Side-chain swaps in a nanobody designed against a Streptomyces integrase

The target is a Streptomyces integrase, possibly a single domain of it: MRFHPFPDDLVTAQRSWTATYEELAHPHATSTTLLRRRLLRLSVQLHFHPYWAHPRPAAGRAELRQLVREQRASRGRTA

The starting nanobody, numbered sequentially like the target, is: QVQLQESGGGLVQAGGSLRLSCAASGRPLSTLSVGWFRQAPGKEREFVAAVLRDINGTYNADSVKGRFTISRDNAKNTVSLQMNSLKPEDTAVYYCAAEDDDEYRGRSYLYWGQGTQVTVSS

The two are predicted to dock like this:
């Protein structure tokens, strides 16, 4: 069983942030105002999520970014 | 730990201005993401404005864009919210929040102040 302490909605927000960021970086991006608004909303969700209010959380933002990075790499290796 | 104290709230007539301040003890605010949120009676807490530690710049909610300005004063270790052209719908308790991402320890902390009341009369 793989352990991580993050709530599912926080992981989803980080994944969505990364996807939105990549979409904005795409050379043919459209609706950039909508994407920028989404990115800002997700950034606020990530920075001010209630998980971070817990005293001494088990893992921080670097671990969250790494988890999402690992999930993307695992998805690319497996079907 | 970080303790936050808001100040500058009060009663003001529509079209007026207020300046809120968030003072911190324990950590330099320059190393933290700092945000202002507000909660009106019967409504959920909503985002107002932030200065994020990992992105240079400030971010405002659409409802306050062009009217509110968040700024950081590192010498006083404060973050301020200048509120101009105030409307009755801006009436709420305003909260300061600070978020720390200490990559060396693998921990993050989110801290909230007690809130300051802003009331905008017609």
């Amino acid at each position: 069983m793989r352990f991580h302490p993050f709530p599912d909605d926080l992981v989803t927000a980080q994944r969505s942030w990364t996807a939105t960021y990549e979409e904005l970086a795409h050379p043919h991006a459209t609706s950039t105002t909508l994407l920028r608004r989404r990115l800002l909303r997700l950034s606020v969700q990530l920075h001010f999520h209630p998980y971070w209010a817990h005293p001494r959380p088990a893992a921080g933002r670097a671990e969250l970014r790494q988890l999402v990075r690992e999930q993307r790499a695992s998805r690319g290796r497996t079907a | 730990q970080v303790q936050l104290q808001e100040s500058g709230g009060g009663l003001v007539q529509a079209g007026g201005s207020l300046r809120l301040s968030c003072a911190a003890s324990g950590r330099p605010l320059s190393t933290l993401s700092v945000g202002w949120f507000r909660q009106a009676p019967g409504k959920e807490r909503e985002f107002v404005a932030a200065v994020l530690r990992d992105i240079n710049g400030t971010y405002n909610a659409d409802s306050v864009k062009g009217r509110f300005t968040i700024s950081r004063d590192n010498a006083k270790n404060t973050v301020s919210l200048q509120m101009n052209s105030l409307k009755p719908e801006d009436t709420a308790v305003y909260y300061c929040a600070a978020e720390d991402d200490d990559e060396y320890r693998g921990r993050s902390y989110l801290y909230w102040g007690q809130g300051t009341q802003v009331t905008v009369s017609s």

Everything said here about structures and binding comes from computation and has not been measured.

The first trial makes the swap E99D in CDR3, where the glutamate hydrogen-bonds to target H47 and rests against target R61. No change in binding is expected, and the starting nanobody remains the working design. The aspartate keeps the hydrogen bond and forms a salt bridge with R61, so the shorter acid seems to do an equivalent job.

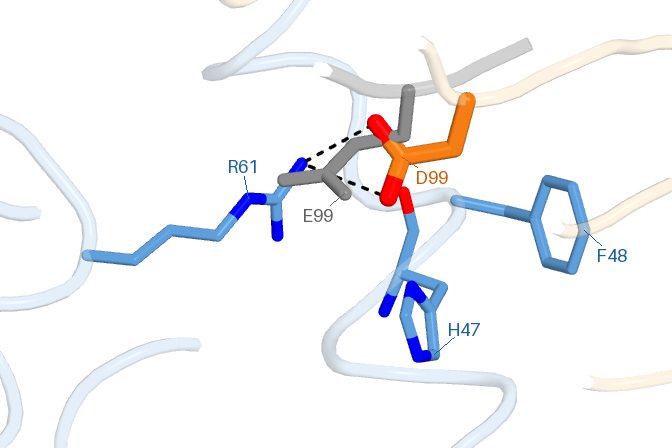
E99D beside target H47, F48 and R61, with the old side chain gray, the new one orange and target residues blue. Only one of the repeated predictions is pictured each time, with dashes for its possible hydrogen bonds; the text goes by what most predictions agree on, which may be fewer bonds.

G106M replaces a CDR3 glycine that has no lasting contact with the target. The swap is expected neither to help nor to hurt, and is set aside. Methionine finds no steady partner either, which probably explains the indifference.

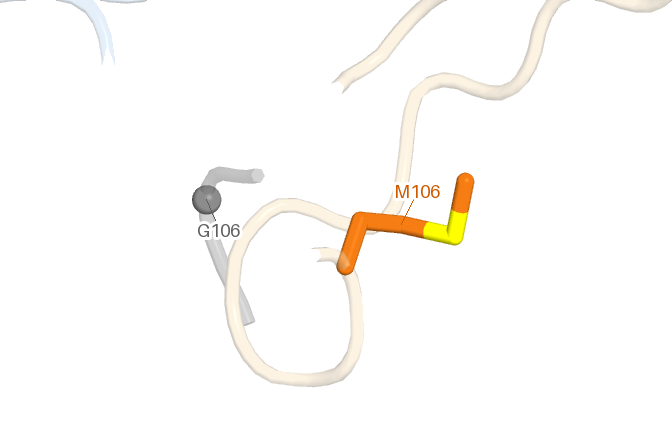
G106M, with the old binder laid onto the new pose and no target residue close enough to draw.

In CDR2, L52I alters a leucine lying against target S43 and H47. This is expected to help, and I52 enters the working design. Isoleucine keeps both contacts and adds target L40, although binder S33 loses its hydrogen bond to H47. Branching closer to the backbone may fit the nonpolar surface of this helix better.

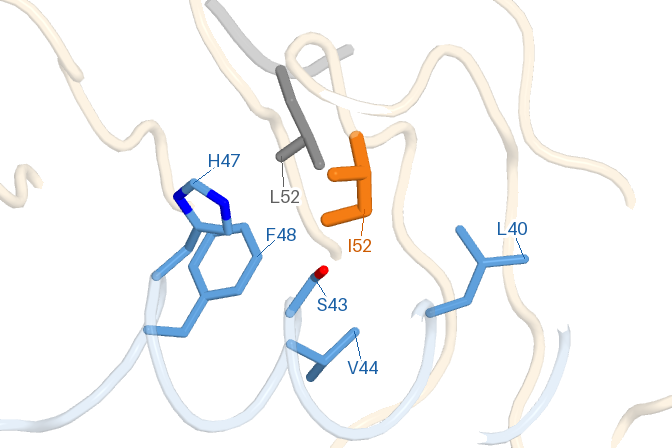
L52I with target L40, S43, V44, H47 and F48.

Y59G removes a CDR2 tyrosine that spans target R37, L40 and R41. The swap is expected to hurt. Glycine only grazes L40, and binder I52 also loses that residue, though the bond from binder S33 to target H47 returns. With no side chain here, this stretch of helix is probably left poorly covered.

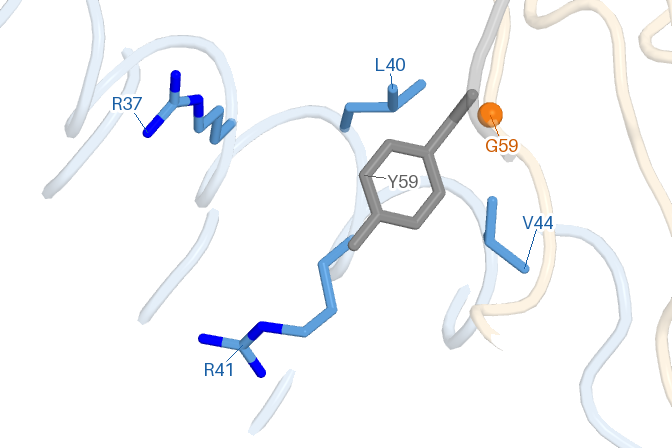
Y59G with target R37, L40, R41 and V44.

The next trial combines G57Q and Y109W. The glycine, in CDR2, brushes target L40, while the tyrosine, in CDR3, contacts target W52, P57 and G60 and shares a backbone hydrogen bond with W52. Together the swaps are expected to hurt badly. Glutamine adds no contact, tryptophan merely skims W52, and binder I52 loses target L40. Both loops lose contact, and neither swap can be singled out.

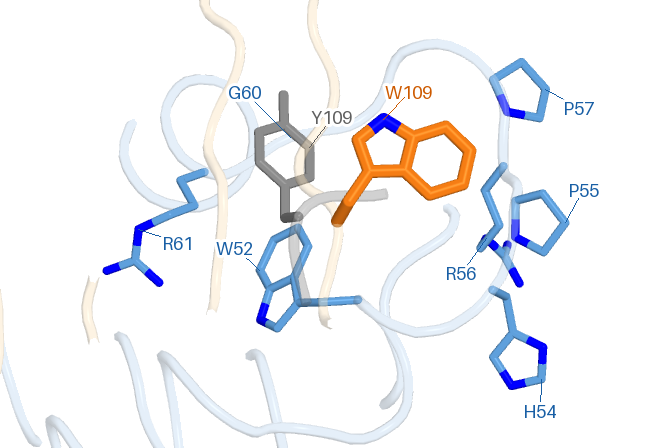
Y109W with target W52, H54, P55, R56, P57, G60 and R61.

Y109M changes that tyrosine alone, again starting from its contacts with target W52, P57 and G60. Predicted binding is about the same, so the tyrosine stays. Methionine retains only a faint contact with W52. The lost contacts do not account for the result, but an aromatic ring is evidently not essential here.

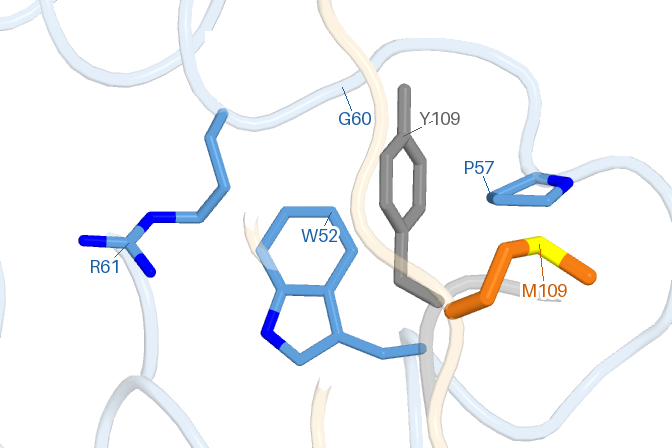
Y109M with target W52, P57, G60 and R61.

G106W puts a large ring in place of the CDR3 glycine that lacks a steady target partner. It is expected to make little difference and is not kept. Tryptophan does reach target R56, but a contact at the margin of the site apparently adds little.

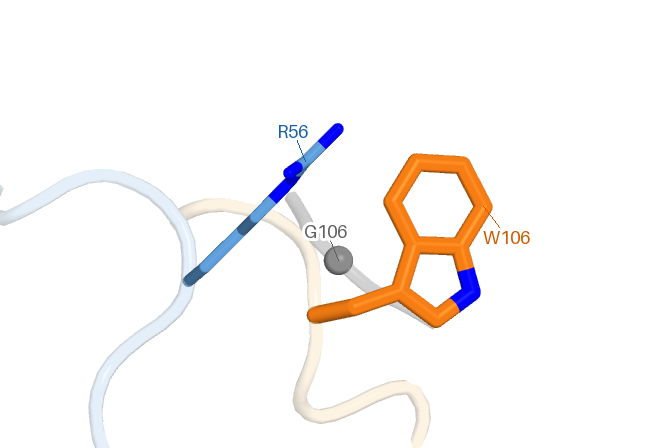
G106W with target R56.

Y59Q and Y109V together replace the tyrosine on target R37, L40 and R41 and the one on target W52, P57 and G60. The pair is expected to hurt considerably. Glutamine touches L40 and V44 but neither arginine, and valine hardly meets W52. Thinning both ends of the interface at once may be the cause, with each swap's share unknown.

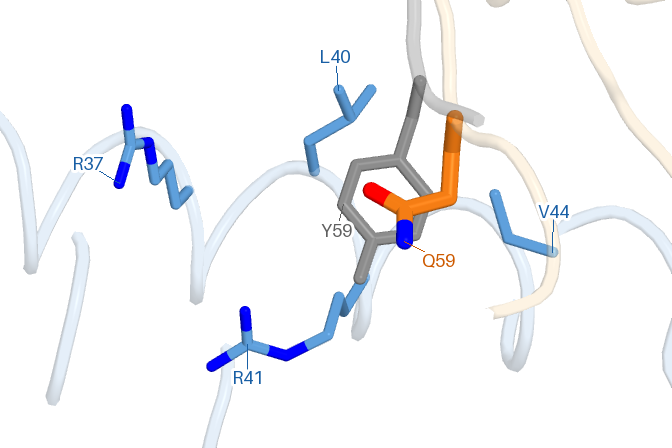
Y59Q with target R37, L40, R41 and V44.

A50N changes a CDR2 alanine that sits against target F48. This is expected to hurt severely. The variant has no reliably predicted binding arrangement, so its contacts cannot be read. A larger, polar amide plausibly fits badly in a tight space beside a phenyl ring.

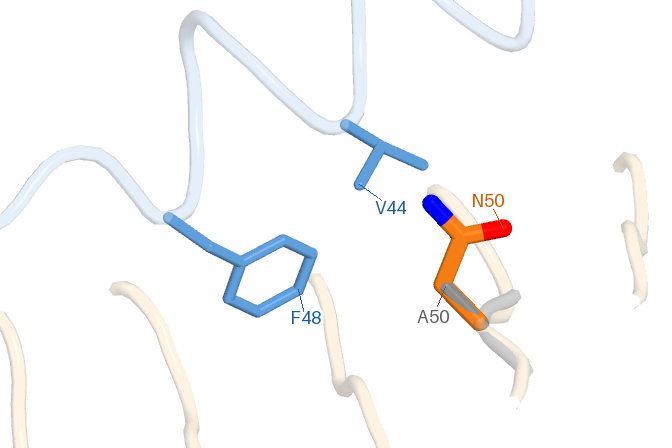
A50N laid onto the earlier design's pose, with target V44 and F48.

T58Y is tried with D101W. The CDR2 threonine lightly touches target L40, and the CDR3 aspartate forms a salt bridge with target R61. The combination is expected to hurt a great deal. Tyrosine gains no contact, and tryptophan lies against R61 without the charge pairing, while binder S33 regains its bond to target H47. The lost salt bridge is a reasonable suspect, but the swaps are not separated.

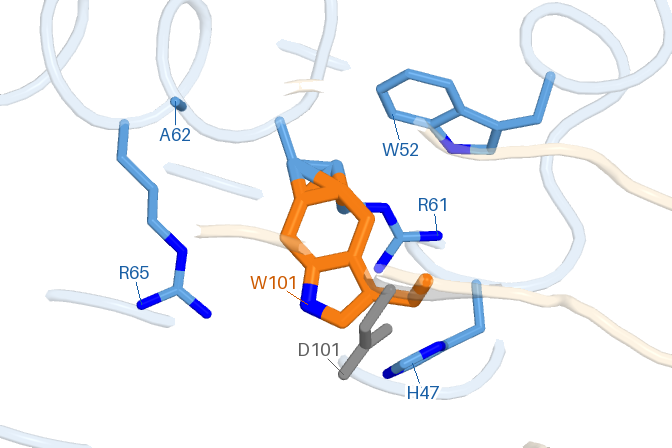
D101W with target H47, W52, R61, A62 and R65.

In CDR1, G35Y replaces a glycine just within reach of target F48. The swap is expected to hurt greatly. No dependable model of the complex emerges, perhaps because the glycine leaves room for F48 that a ring would fill.

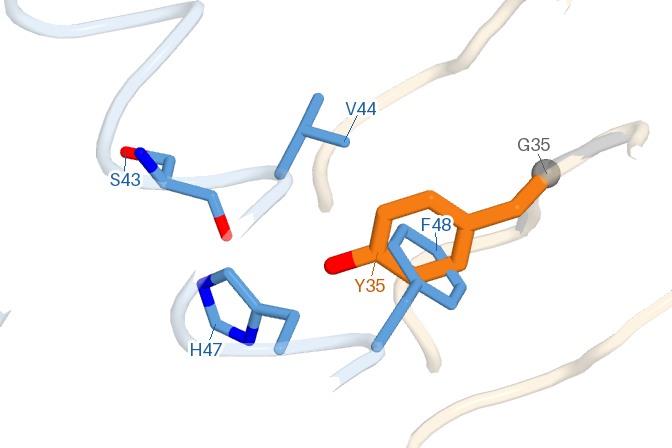
G35Y laid onto the earlier design's pose, with target S43, V44, H47 and F48.

I55L alters a CDR2 isoleucine resting on target L39 and L40. It is expected to help, and the working design now carries I52 and L55. Leucine keeps both contacts, and its backbone hydrogen-bonds to target R36. At target H47, binder S33 regains its bond, binder D54 and E99 lose theirs, and binder I52 loses contact. Moving the branch outward may let the loop settle better along the helix.

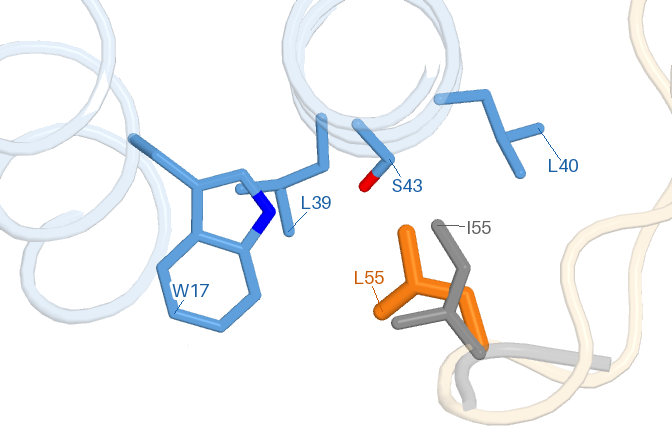
I55L with target W17, L39, L40 and S43.

Y109K replaces the tyrosine that now touches target W52 and G60 and bonds through its backbone to target W52 and R61. This swap is expected to hurt, and is not adopted. Lysine instead hydrogen-bonds to the backbone of target A53 and H54, and other binder residues pick up contacts with target H47 and F48. Since methionine was tolerated, losing the ring is an incomplete explanation; a positive charge near the target's arginines may also carry a cost.

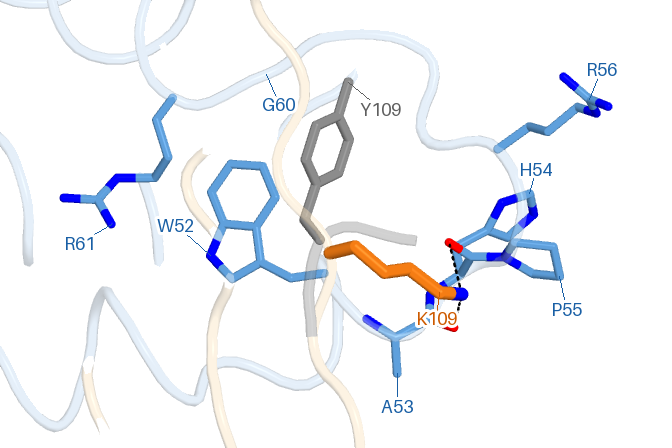
Y109K with target W52, A53, H54, P55, R56, G60 and R61.

L55R changes the leucine that covers target L39 and L40 and bonds through its backbone to target R36. It is expected to hurt heavily. The prediction no longer places the nanobody with confidence. Arginine likely suits neither the nonpolar patch, which accepts isoleucine and leucine, nor the positive charge nearby.

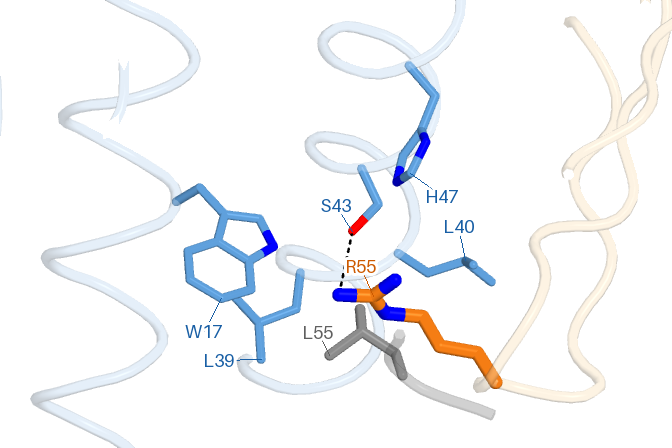
L55R with target W17, L39, L40, S43 and H47.

Next door, N56D replaces an asparagine whose backbone hydrogen-bonds to target R36. Although an acid might seem a natural partner for arginine, the swap is expected to hurt. Aspartate makes no lasting target contact, possibly because the loop shifts and gives up the backbone bond.

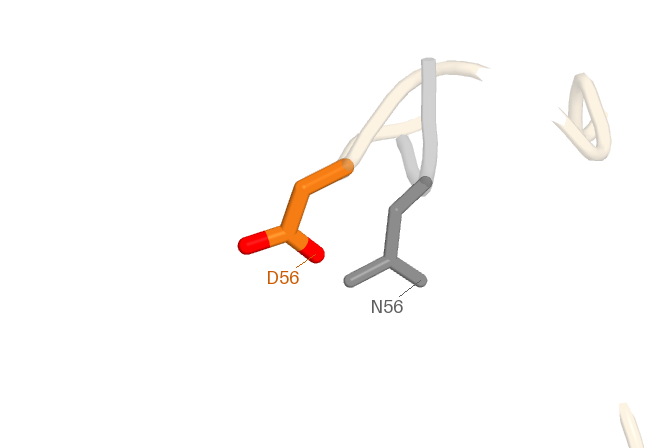
N56D, with no target residue close enough to draw.

E99Y and Y109K are then made together. The glutamate touches target H47 and pairs with target R61, while the tyrosine contacts target W52, G60 and R61. The pair is expected to help, and both swaps join the working design. Y99 lies against H47 and W52, and K109 bonds to the backbone of target A53 and H54. Binder A50 meets target F48, and binder S108 touches W52 and bonds to the backbone of R61.

Because Y109K alone was unfavorable in the same design, E99Y makes the difference here, though it is not tried by itself. Its ring may take over the covering of target W52, leaving the lysine free to serve the neighboring backbone.

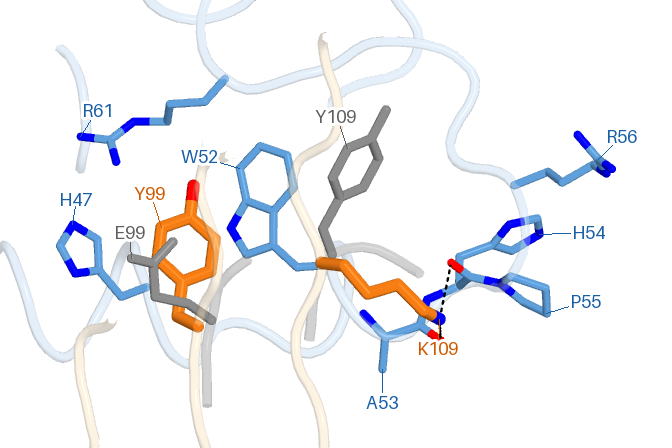
Y109K and E99Y with target H47, W52, A53, H54, P55, R56 and R61.

G35W returns to the CDR1 glycine at the edge of target F48. This is expected to hurt sharply. As with tyrosine, no trustworthy complex is predicted, which supports the idea that there is no room for a ring.

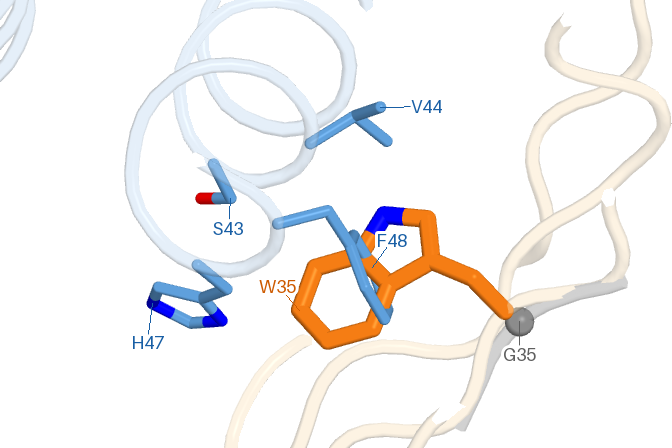
G35W laid onto the earlier design's pose, with target S43, V44, H47 and F48.

T58S and Y59T shrink adjacent CDR2 residues. The threonine skims target R37 and L40, and the tyrosine now covers target R37, L40, R41 and V44. Expected binding hardly moves, and the working design stands. Serine brushes L40, the new threonine holds L40 and R41, and the backbone of binder N60 gains a bond to R41. These contacts may offset the loss of the ring.

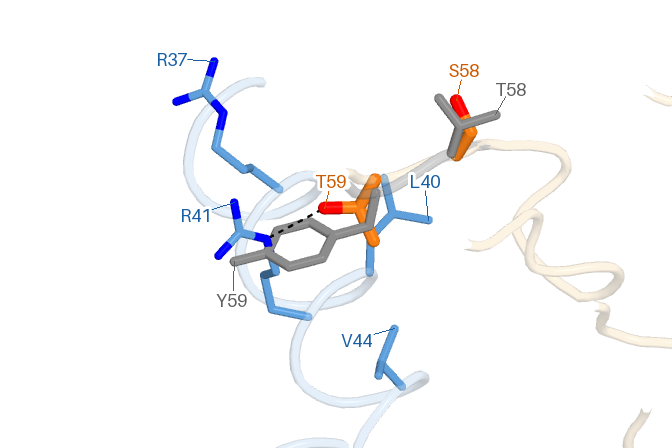
Y59T and T58S with target R37, L40, R41 and V44.

Y59Q and Y99W replace the tyrosine over target R37, L40, R41 and V44 and the one against target H47 and W52. Jointly they are expected to hurt a lot. The complex cannot be modelled with confidence, so contacts offer no explanation. Both trials containing Y59Q fare poorly, but neither isolates it.

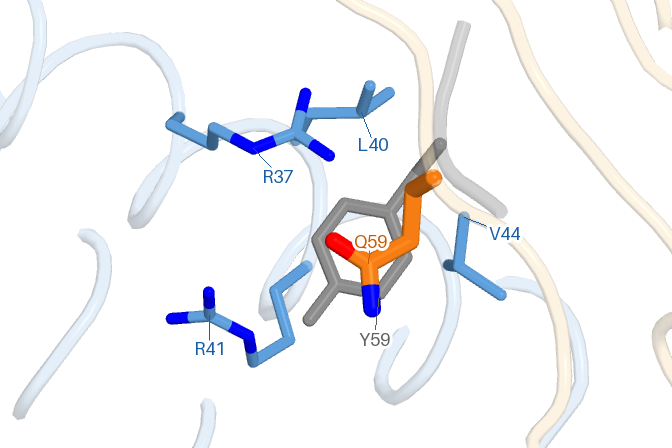
Y59Q with target R37, L40, R41 and V44.

The best design overall carries L52I, I55L, E99Y and Y109K. It has a confidently modelled interface and is predicted to bind far better than the starting nanobody.

Its sequence is: QVQLQESGGGLVQAGGSLRLSCAASGRPLSTLSVGWFRQAPGKEREFVAAVIRDLNGTYNADSVKGRFTISRDNAKNTVSLQMNSLKPEDTAVYYCAAYDDDEYRGRSKLYWGQGTQVTVSS

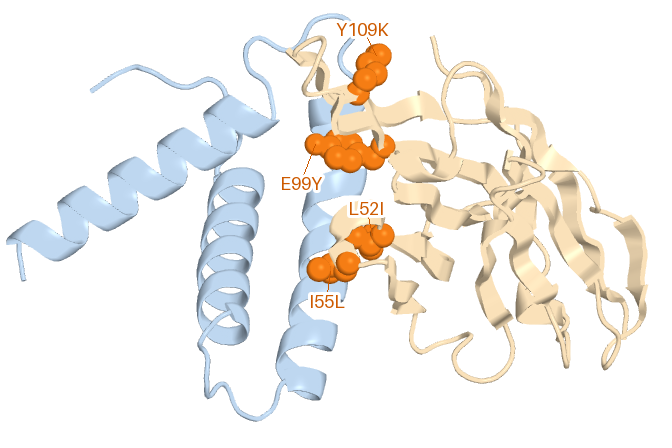
The whole final complex, with the target pale blue, the binder pale orange and side chains that differ from the start as orange spheres.

The predictions favor a binder that covers the target helix from R37 to F48 with closely fitted, mostly nonpolar side chains. Isoleucine at binder position 52 meets target L40 and S43, and leucine at 55 meets L39 and L40. Tyrosine at 59 gives broad cover, although threonine serves about as well when paired with serine at 58. Target V44 is met by binder F47, and target F48 by binder F37, A50, A97 and L110, with the small G35 and A50 apparently leaving it the space it needs.

Around target H47 and W52, the predictions favor tyrosine at binder position 99 together with lysine at 109, which bonds to the backbone of target A53 and H54. They are supported by binder S33 bonding to H47, binder S108 and L110 against W52, and the acid at binder position 101 pairing with target R65. Bulk at position 106 brings no predicted benefit. The changes to avoid are rings at 35, asparagine at 50, arginine at 55, aspartate at 56, glycine at 59, and lysine at 109 while 99 is still glutamate.